# Shaping a minibinder for a DUF7803 protein

The target is a DUF7803 domain-containing protein from Pentapetalae, possibly a single domain of it, and the binder is a 93-residue helical miniprotein. Every structure and outcome here comes from computation, with nothing measured in the laboratory.

Target sequence: MPLDLAKERASQLESETTTLDRRLILASGIEGAEGFRQRWSLHGRLTDTKKRLEALKQGLENRKNKDNITASIKALTTRKWFFW

Starting binder: SKVIDKFKKLLNKVKEAAKNDKNVKSVAKKALSEIKKILKGSGDDSKEVKEWLEAIDEFDDHVDKSDDDKSIIRNLIDGIKDIIKLFEKKDNN

The two are predicted to dock like this:
């Protein structure tokens, strides 16, 4: 997955999490069996969205760490060449 | 009320099982069966109780499909509390 797309997807998932949290607040005001249905459905969706977001964030952090290691190796290699 | 007392006892059992990290799905399935038993045995055939029986059946199916143990227990506890509130309103009226 391209980096730009991964960042955009993470932003979409964060927005979805915010929307689901608002829906849970509204569902807390619904009494009876219907409120129960809405809350357990929303909790399931929220958990799934958070799992996807965390997996995507971990992938982004791993890419950043890999890029930093590569840059460090390149800087060390370039320094040796200029030693002369 | 006998019904309220039964649900309060069930609520305490579920809360204790959740603390012990027991098999959540087994705990939930047993609790859902007991909820249906108490509701059916209550003698209350109101629309509200019928709607709760339907919602509990739907949640029972959801528990079979879910892999989110924390959400199952949270929603179960909240559901039992809401049913207790329903019967408390009935007793006060």
């Amino acid at each position: 997955m391209p980096l730009d797309l991964a960042k955009e997807r993470a932003s979409q998932l964060e927005s979805e999490t915010t929307t689901l949290d608002r829906r849970l607040i509204l569902a807390s005001g619904i009494e009876g069996a219907e409120g129960f249905r809405q809350r357990w459905s929303l909790h399931g969706r929220l958990t799934d969205t958070k799992k996807r977001l965390e997996a995507l964030k971990q992938g982004l952090e791993n890419r950043k760490n890999k890029d930093n290691i590569t840059a460090s190796i390149k800087a060390l290699t370039t320094r040796k060449w200029f030693f002369w | 009320s006998k019904v309220i007392d039964k649900f309060k006892k069930l609520l305490n059992k579920v809360k204790e099982a959740a603390k012990n990290d027991k098999n959540v799905k087994s705990v939930a399935k047993k609790a859902l069966s007991e909820i249906k038993k108490i509701l059916k045995g209550s003698g209350d055939d109101s629309k509200e109780v019928k709607e709760w029986l339907e919602a509990i059946d739907e949640f029972d199916d959801h528990v079979d499909k879910s892999d989110d143990d924390k959400s199952i227990i949270r929603n179960l506890i909240d559901g039992i509390k809401d049913i207790i509130k329903l019967f408390e309103k009935k007793d006060n009226n």

The binder lays helices 3 and 4 against a largely helical stretch of the target. On helix 3, W52, A55, I56 and F59 gather around target F36, while F59, H62 and helix 4's N75 meet target W40. Binder R74 hydrogen-bonds to target H43, and loop residue D68 to target T47. Salt bridges join binder E54 and E58 to target R37, binder D82 to target R39, binder D67 to target K51, and binder K89 to target E31.

Each design is made from, and compared with, the current lead, initially this starting binder. Substitutions always refer to the binder.

## 1. S71N, N75S and G79A

All three substitutions lie in helix 4, where S71 grazes target H43, N75 rests against target W40, and G79 just reaches target F36. The combination is computed to be favorable and becomes the current lead.

N71 lies against target H43 and hydrogen-bonds to the backbone of target W40. A79 meets target F36, while the smaller S75 only brushes both aromatic rings. Binder H62 gains a hydrogen bond to target W40 and binder D78 a salt bridge to target R39, although the E54 bridge and I56 contact disappear. Helix 4 may be seated better, but no single substitution can take the credit.

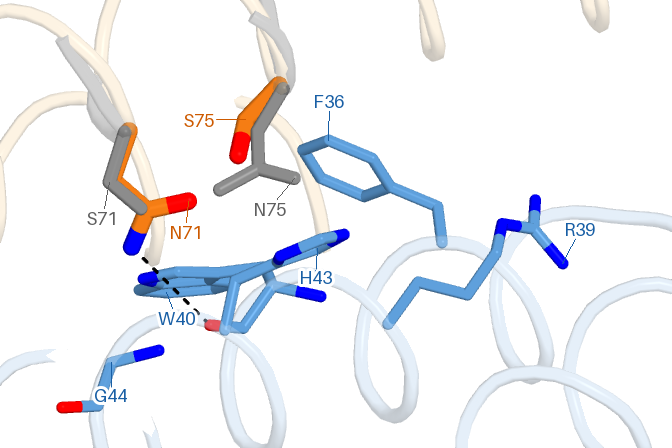
N75S and S71N near target F36, R39, W40, H43 and G44, with old side chains in gray, new ones in orange and target residues in blue. Dashes in these pictures mark polar contacts in a single prediction; the text counts only contacts that most of the models share.

## 2. D67E, D78E and A79N

Loop residue D67 now has no stable partner. In helix 4, D78 pairs with target R39 and A79 touches target F36. This design is a poorer predicted binder, so the lead stands.

E67 remains unengaged, E78 keeps the salt bridge while lying along target R39, and both N79 and S75 contact target F36. The contacts offer no clear explanation, though a polar amide may suit that ring less than alanine's methyl group does.

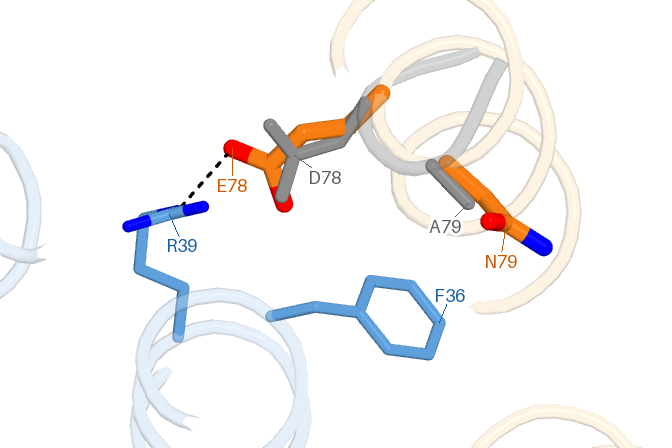
D78E and A79N beside target F36 and R39.

## 3. D82N

D82, in helix 4, forms a salt bridge with target R39. Exchanging its carboxylate for an amide is computed to be favorable, and D82N joins the lead.

N82 makes only glancing contact with the arginine, so the contacts alone do not explain the gain. With binder D78 already paired to target R39, a second acid may be unnecessary, and costly to strip of water.

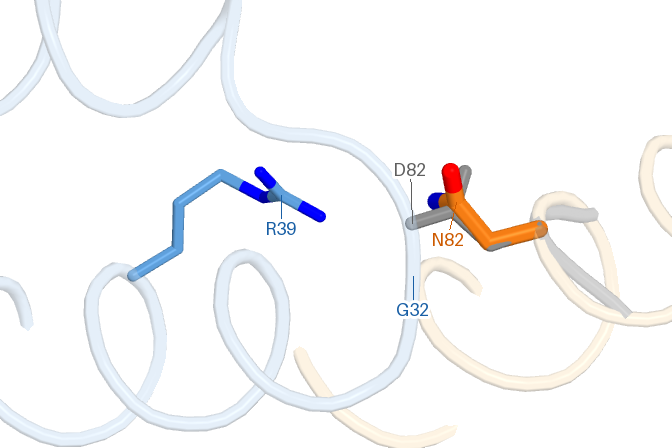
D82N with target G32 and R39.

## 4. G41D

Binder G41 sits in helix 2 and has no lasting contact with the target. Aspartate here is computed to be neutral and is not kept. It also finds no partner, which probably explains why the added charge matters so little.

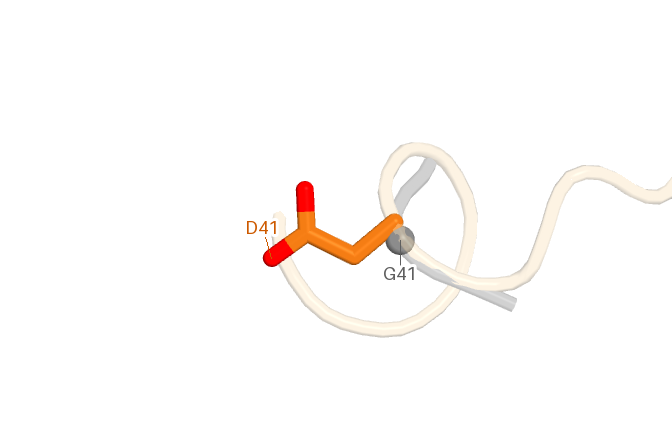
G41D, with no target residue near enough to draw.

## 5. W52Y, E54D and A55D

In helix 3, W52 covers target G32, A33 and F36, E54 skims target R37, and A55 nestles against target F36 and R37. The result is a much poorer predicted binder and is set aside.

No reliable binding arrangement emerges, leaving no new contacts to interpret. Plausibly, tyrosine covers less of the patch than tryptophan, and aspartate at 55 forces a charge against the phenyl ring.

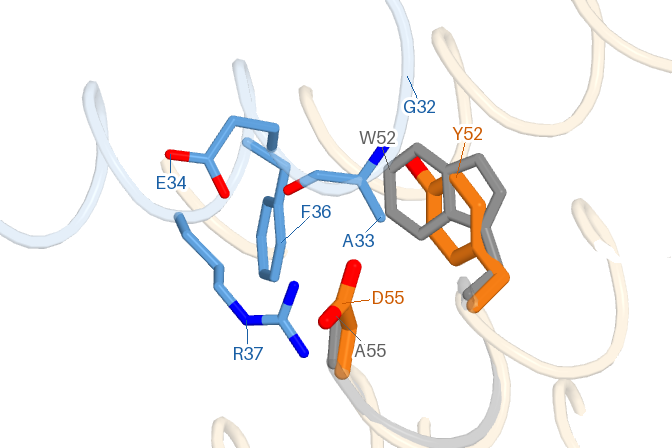
A55D and W52Y laid onto the earlier design's pose, with target G32, A33, E34, F36 and R37.

## 6. H62F

H62, in helix 3, both lies against target W40 and hydrogen-bonds to it. With phenylalanine, predicted binding is essentially unchanged, and the lead keeps histidine.

F62 preserves the ring contact without the hydrogen bond, and binder D67 regains its salt bridge to target K51. Aromatic contact may be the main job of position 62.

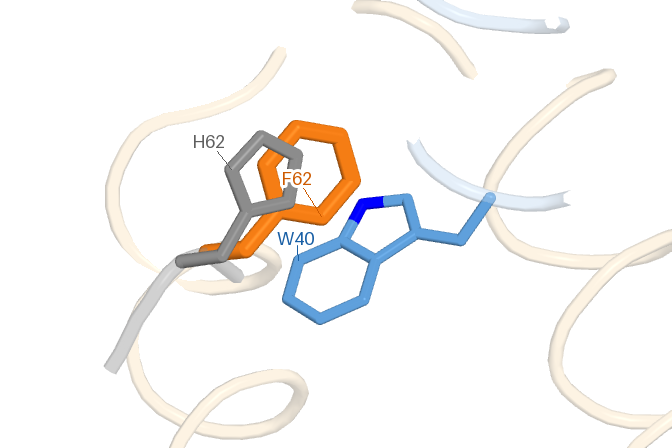
H62F next to target W40.

## 7. V27L

V27 belongs to helix 2 and does not engage the target. Leucine leaves a comparable predicted binder, and the lead is unchanged. L27 is equally uninvolved, and the fold apparently accommodates its extra carbon.

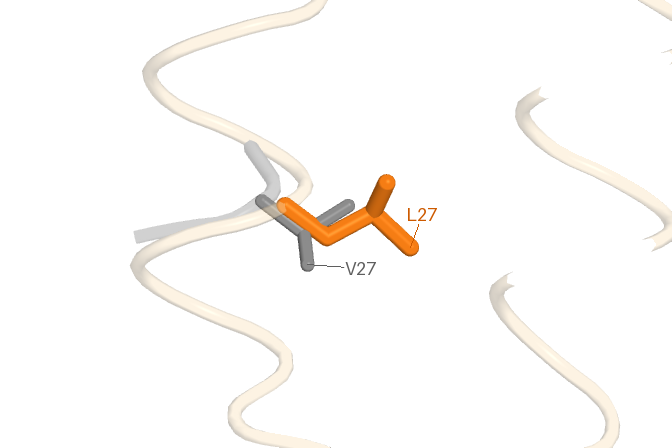
V27L, with no target residue in drawing range.

## 8. I4T

I4, in helix 1, has no persistent target partner. Threonine is computed to make little difference and is not adopted. It too stays off the interface, though this says little about what a polar group here would do to folding stability.

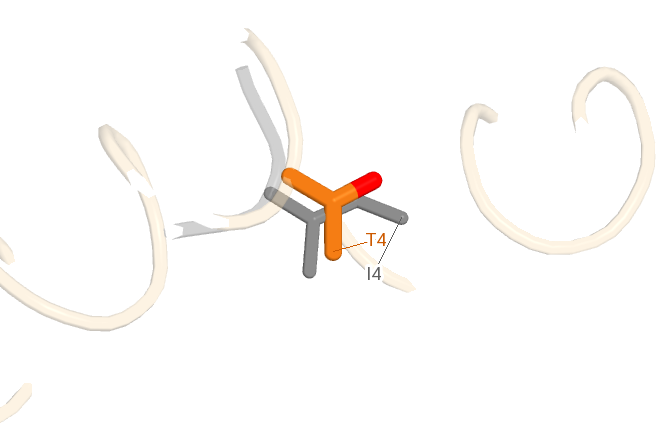
I4T, too far from the target for any of its residues to appear.

## 9. N20D, H62F and R74I

N20 lies in helix 1, clear of the target. H62 hydrogen-bonds to and rests on target W40, and helix 4's R74 does the same with target H43. Together the substitutions give a better predicted binder, which takes over as the current lead.

D20 stays unengaged, F62 lies against target W40, and I74 against target H43. Both hydrogen bonds are gone, and binder K70 comes close to the like-charged target K50. Since H62F alone was neutral, R74I is the likeliest contributor, although it is not isolated here. Isoleucine may offer the histidine ring a nonpolar surface while removing positive charge from beside a basic target face.

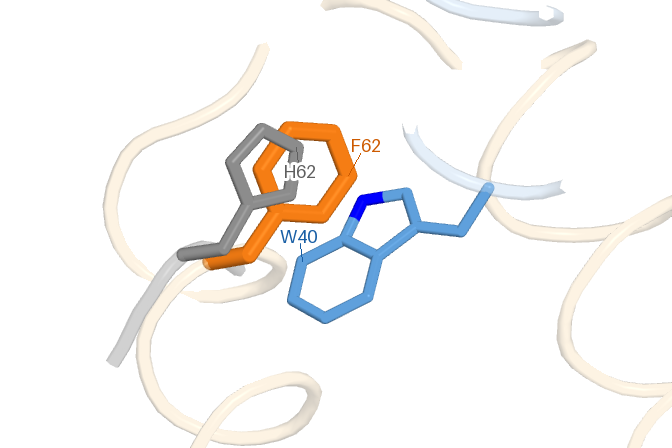
H62F alongside target W40.

## 10. W52F, A55M and N82P

W52 spans target G32, A33 and F36, A55 adjoins target F36 and R37, and N82 lightly touches target R39. This set is computed to be strongly unfavorable and is dropped.

The binder's placement becomes too uncertain to read. Methionine may crowd the space alanine fills, proline may distort helix 4, and phenylalanine offers less surface than tryptophan. Their effects cannot be separated.

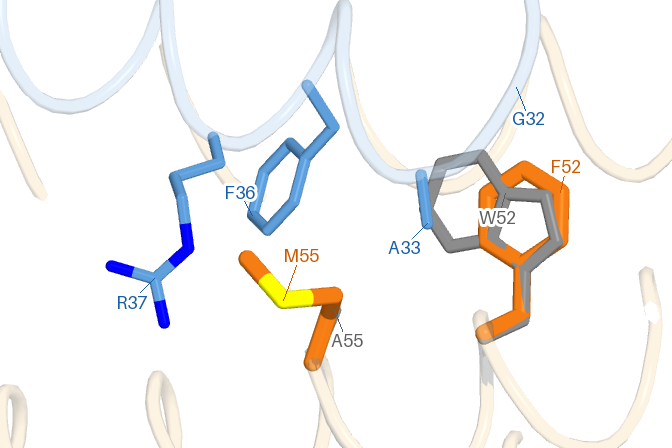
A55M and W52F near target G32, A33, F36 and R37.

## 11. E54Q

E54, in helix 3, has only a fleeting contact with target R37. Removing its charge is computed to be neutral, so glutamate stays. Q54 brushes the same arginine, suggesting that binder E58 supplies the charge pairing needed there.

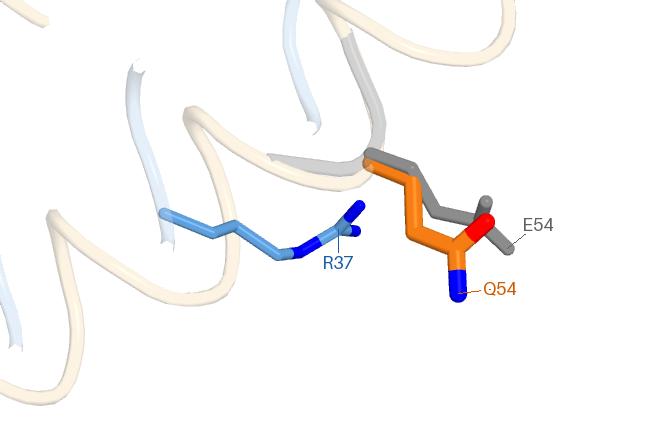
E54Q beside target R37.

## 12. E51I, E58P and F62Y

Along helix 3, binder E51 grazes target A33 and R37, E58 bridges to target R37 and leans on target W40, and F62 also meets that tryptophan. A far poorer predicted binder results, and the lead holds.

I51 makes fuller contact with target A33 and R37, and Y62 reaches target H43 as well as W40. P58 still touches target W40 but cannot form the salt bridge. Binder D68 loses its hold on target T47, and binder K70 leaves target K50. Proline, which lacks the backbone NH needed within a helix, is a likely culprit, and the added contacts evidently do not compensate.

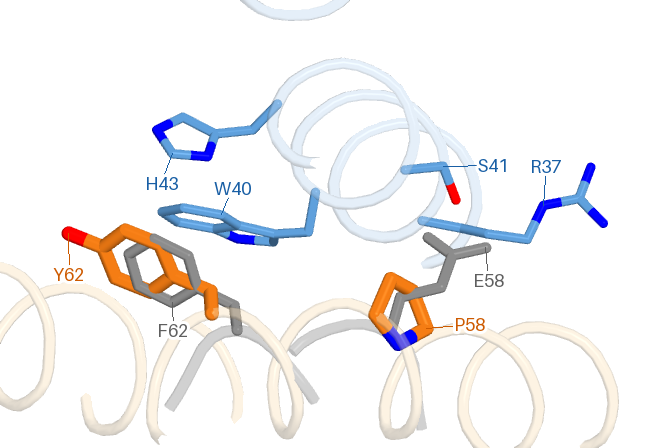
E58P and F62Y, with the old binder laid onto the new pose, near target R37, W40, S41 and H43.

## 13. A79R

A79 sets its methyl group against target F36. Arginine in its place is computed to be highly unfavorable and is rejected.

No dependable complex is obtained. The site probably lacks room for a long, charged side chain. Because this substitution comes alone, it strengthens the case for keeping position 79 small.

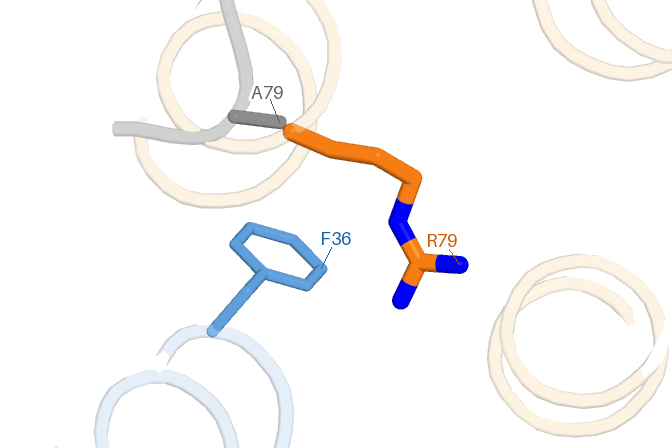
A79R next to target F36.

## 14. A55I, E58Q and D78K

A55 fits against target F36 and R37. E58 touches target W40 and pairs with target R37, while D78 pairs with target R39. The design is a much poorer predicted binder and goes no further.

Its position on the target is unresolved. The substitutions remove the acidic partners of both arginines, introduce a potentially repulsive lysine, and add branched bulk at 55. Any of these could contribute.

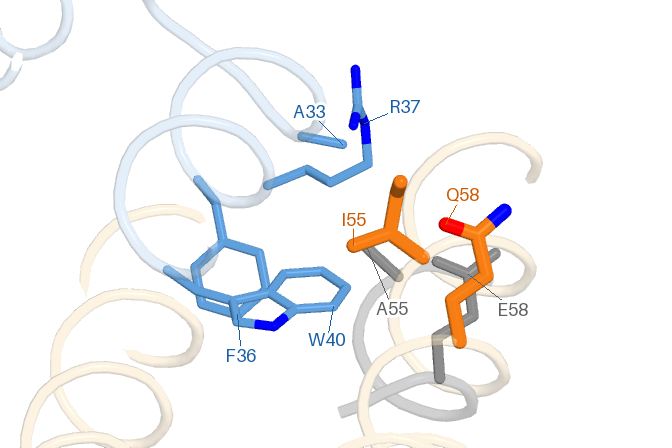
A55I and E58Q with target A33, F36, R37 and W40.

## 15. K6R, W52F and I74R

K6, in helix 1, stays clear of the target. W52 covers target G32, A33 and F36, and I74 rests on target H43. These substitutions are computed to be unfavorable, leaving the lead in place.

R6 remains uninvolved, and F52 and R74 keep their predecessors' partners. Binder N82 gains a hydrogen bond to target R39, while binder K70 moves away from target K50. The smaller ring or the restored charge at 74 may be responsible. W52F is at least compatible with a defined complex, so it is unlikely to explain design 10 by itself.

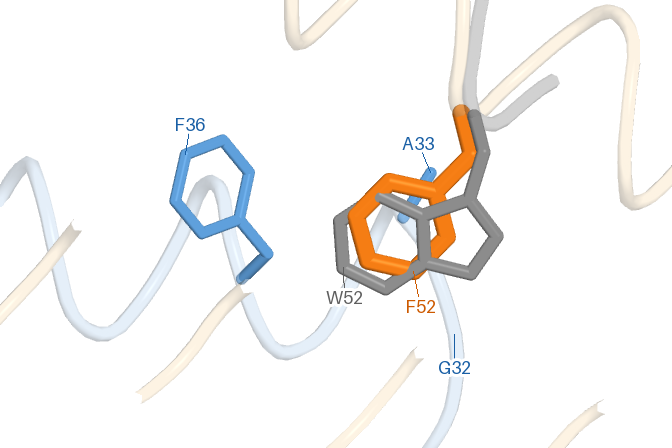
W52F against target G32, A33 and F36.

## 16. D78E

D78 holds a salt bridge from helix 4 to target R39. Lengthening it by one methylene group produces a far poorer predicted binder, and aspartate is retained.

E78 keeps the bridge and adds a hydrogen bond to target H43, and binder K70 no longer approaches target K50. These apparently helpful changes do not account for the loss. The longer acid may nudge helix 4 out of its preferred position, and it could also have contributed in design 2.

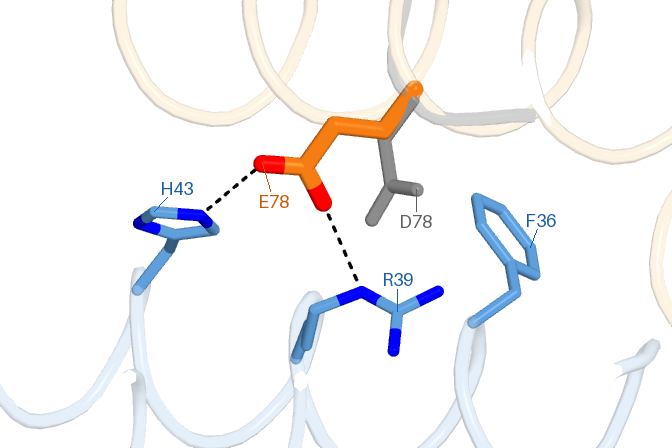
D78E among target F36, R39 and H43.

## 17. D67N

Loop residue D67 makes marginal contact with target K51. Asparagine is computed to have no appreciable effect and is not carried forward. N67 loses even that contact, suggesting that this peripheral charge contributes little.

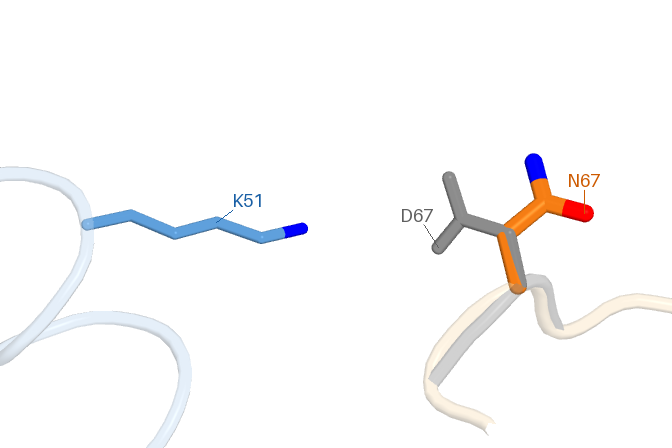
D67N near target K51.

## 18. I74K

I74 lies against target H43. The lysine variant is a poorer predicted binder, so isoleucine remains.

K74 still contacts the histidine, which points to side-chain chemistry as the difference. A flexible cation probably suits this basic neighborhood less than a compact hydrophobe, in agreement with the arginine comparisons in designs 9 and 15.

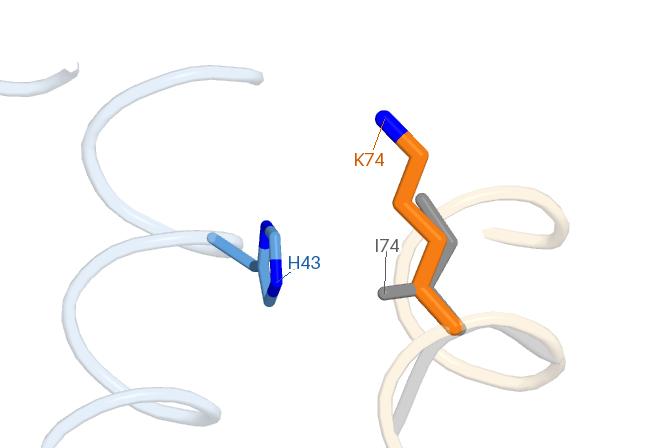
I74K beside target H43.

## The best design

Design 9 is the best overall, a far better predicted binder than the start, with a confidently modelled interface. It carries N20D, H62F, S71N, R74I, N75S, G79A and D82N.

Final binder: SKVIDKFKKLLNKVKEAAKDDKNVKSVAKKALSEIKKILKGSGDDSKEVKEWLEAIDEFDDFVDKSDDDKNIIISLIDAIKNIIKLFEKKDNN

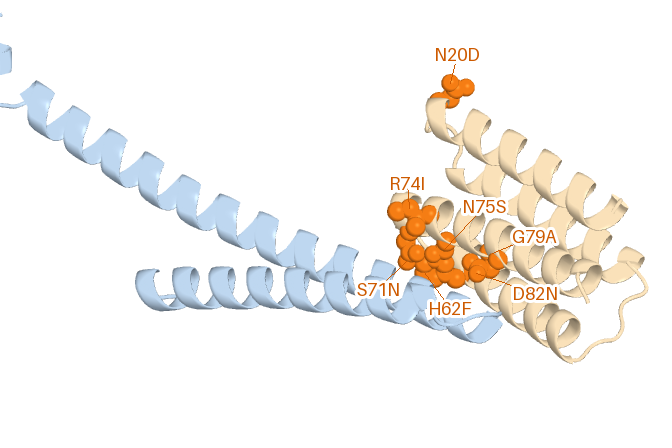
The whole final complex, with the target in pale blue, the binder in pale orange and side chains that differ from the start as orange spheres.

## What this target wants from a binder

The predictions favor nonpolar cover for the target's exposed rings. Binder W52, A55, F59 and A79 surround target F36, F59 and F62 meet target W40, and I74 meets target H43. Position 62 accepts histidine or phenylalanine, while 74 does better with isoleucine than with a basic residue. Small side chains appear preferable at 79 and 55, though 55 was only changed in combinations.

Around this core, the favored design pairs binder E58 with target R37 and binder D78 with target R39, with aspartate strongly preferred over glutamate at 78 and neutral asparagine over aspartate at 82. Binder N71 hydrogen-bonds to the backbone of target W40, binder D68 holds target T47, and binder K89 pairs with target E31, although none was tested alone. Charge at binder positions 54 and 67 appears dispensable.

The predictions argue against bulk or charge crowded beside target F36, cations facing the target's basic surface, and probably proline in either contact helix. An extra hydrogen bond or salt bridge does not by itself mean better predicted binding.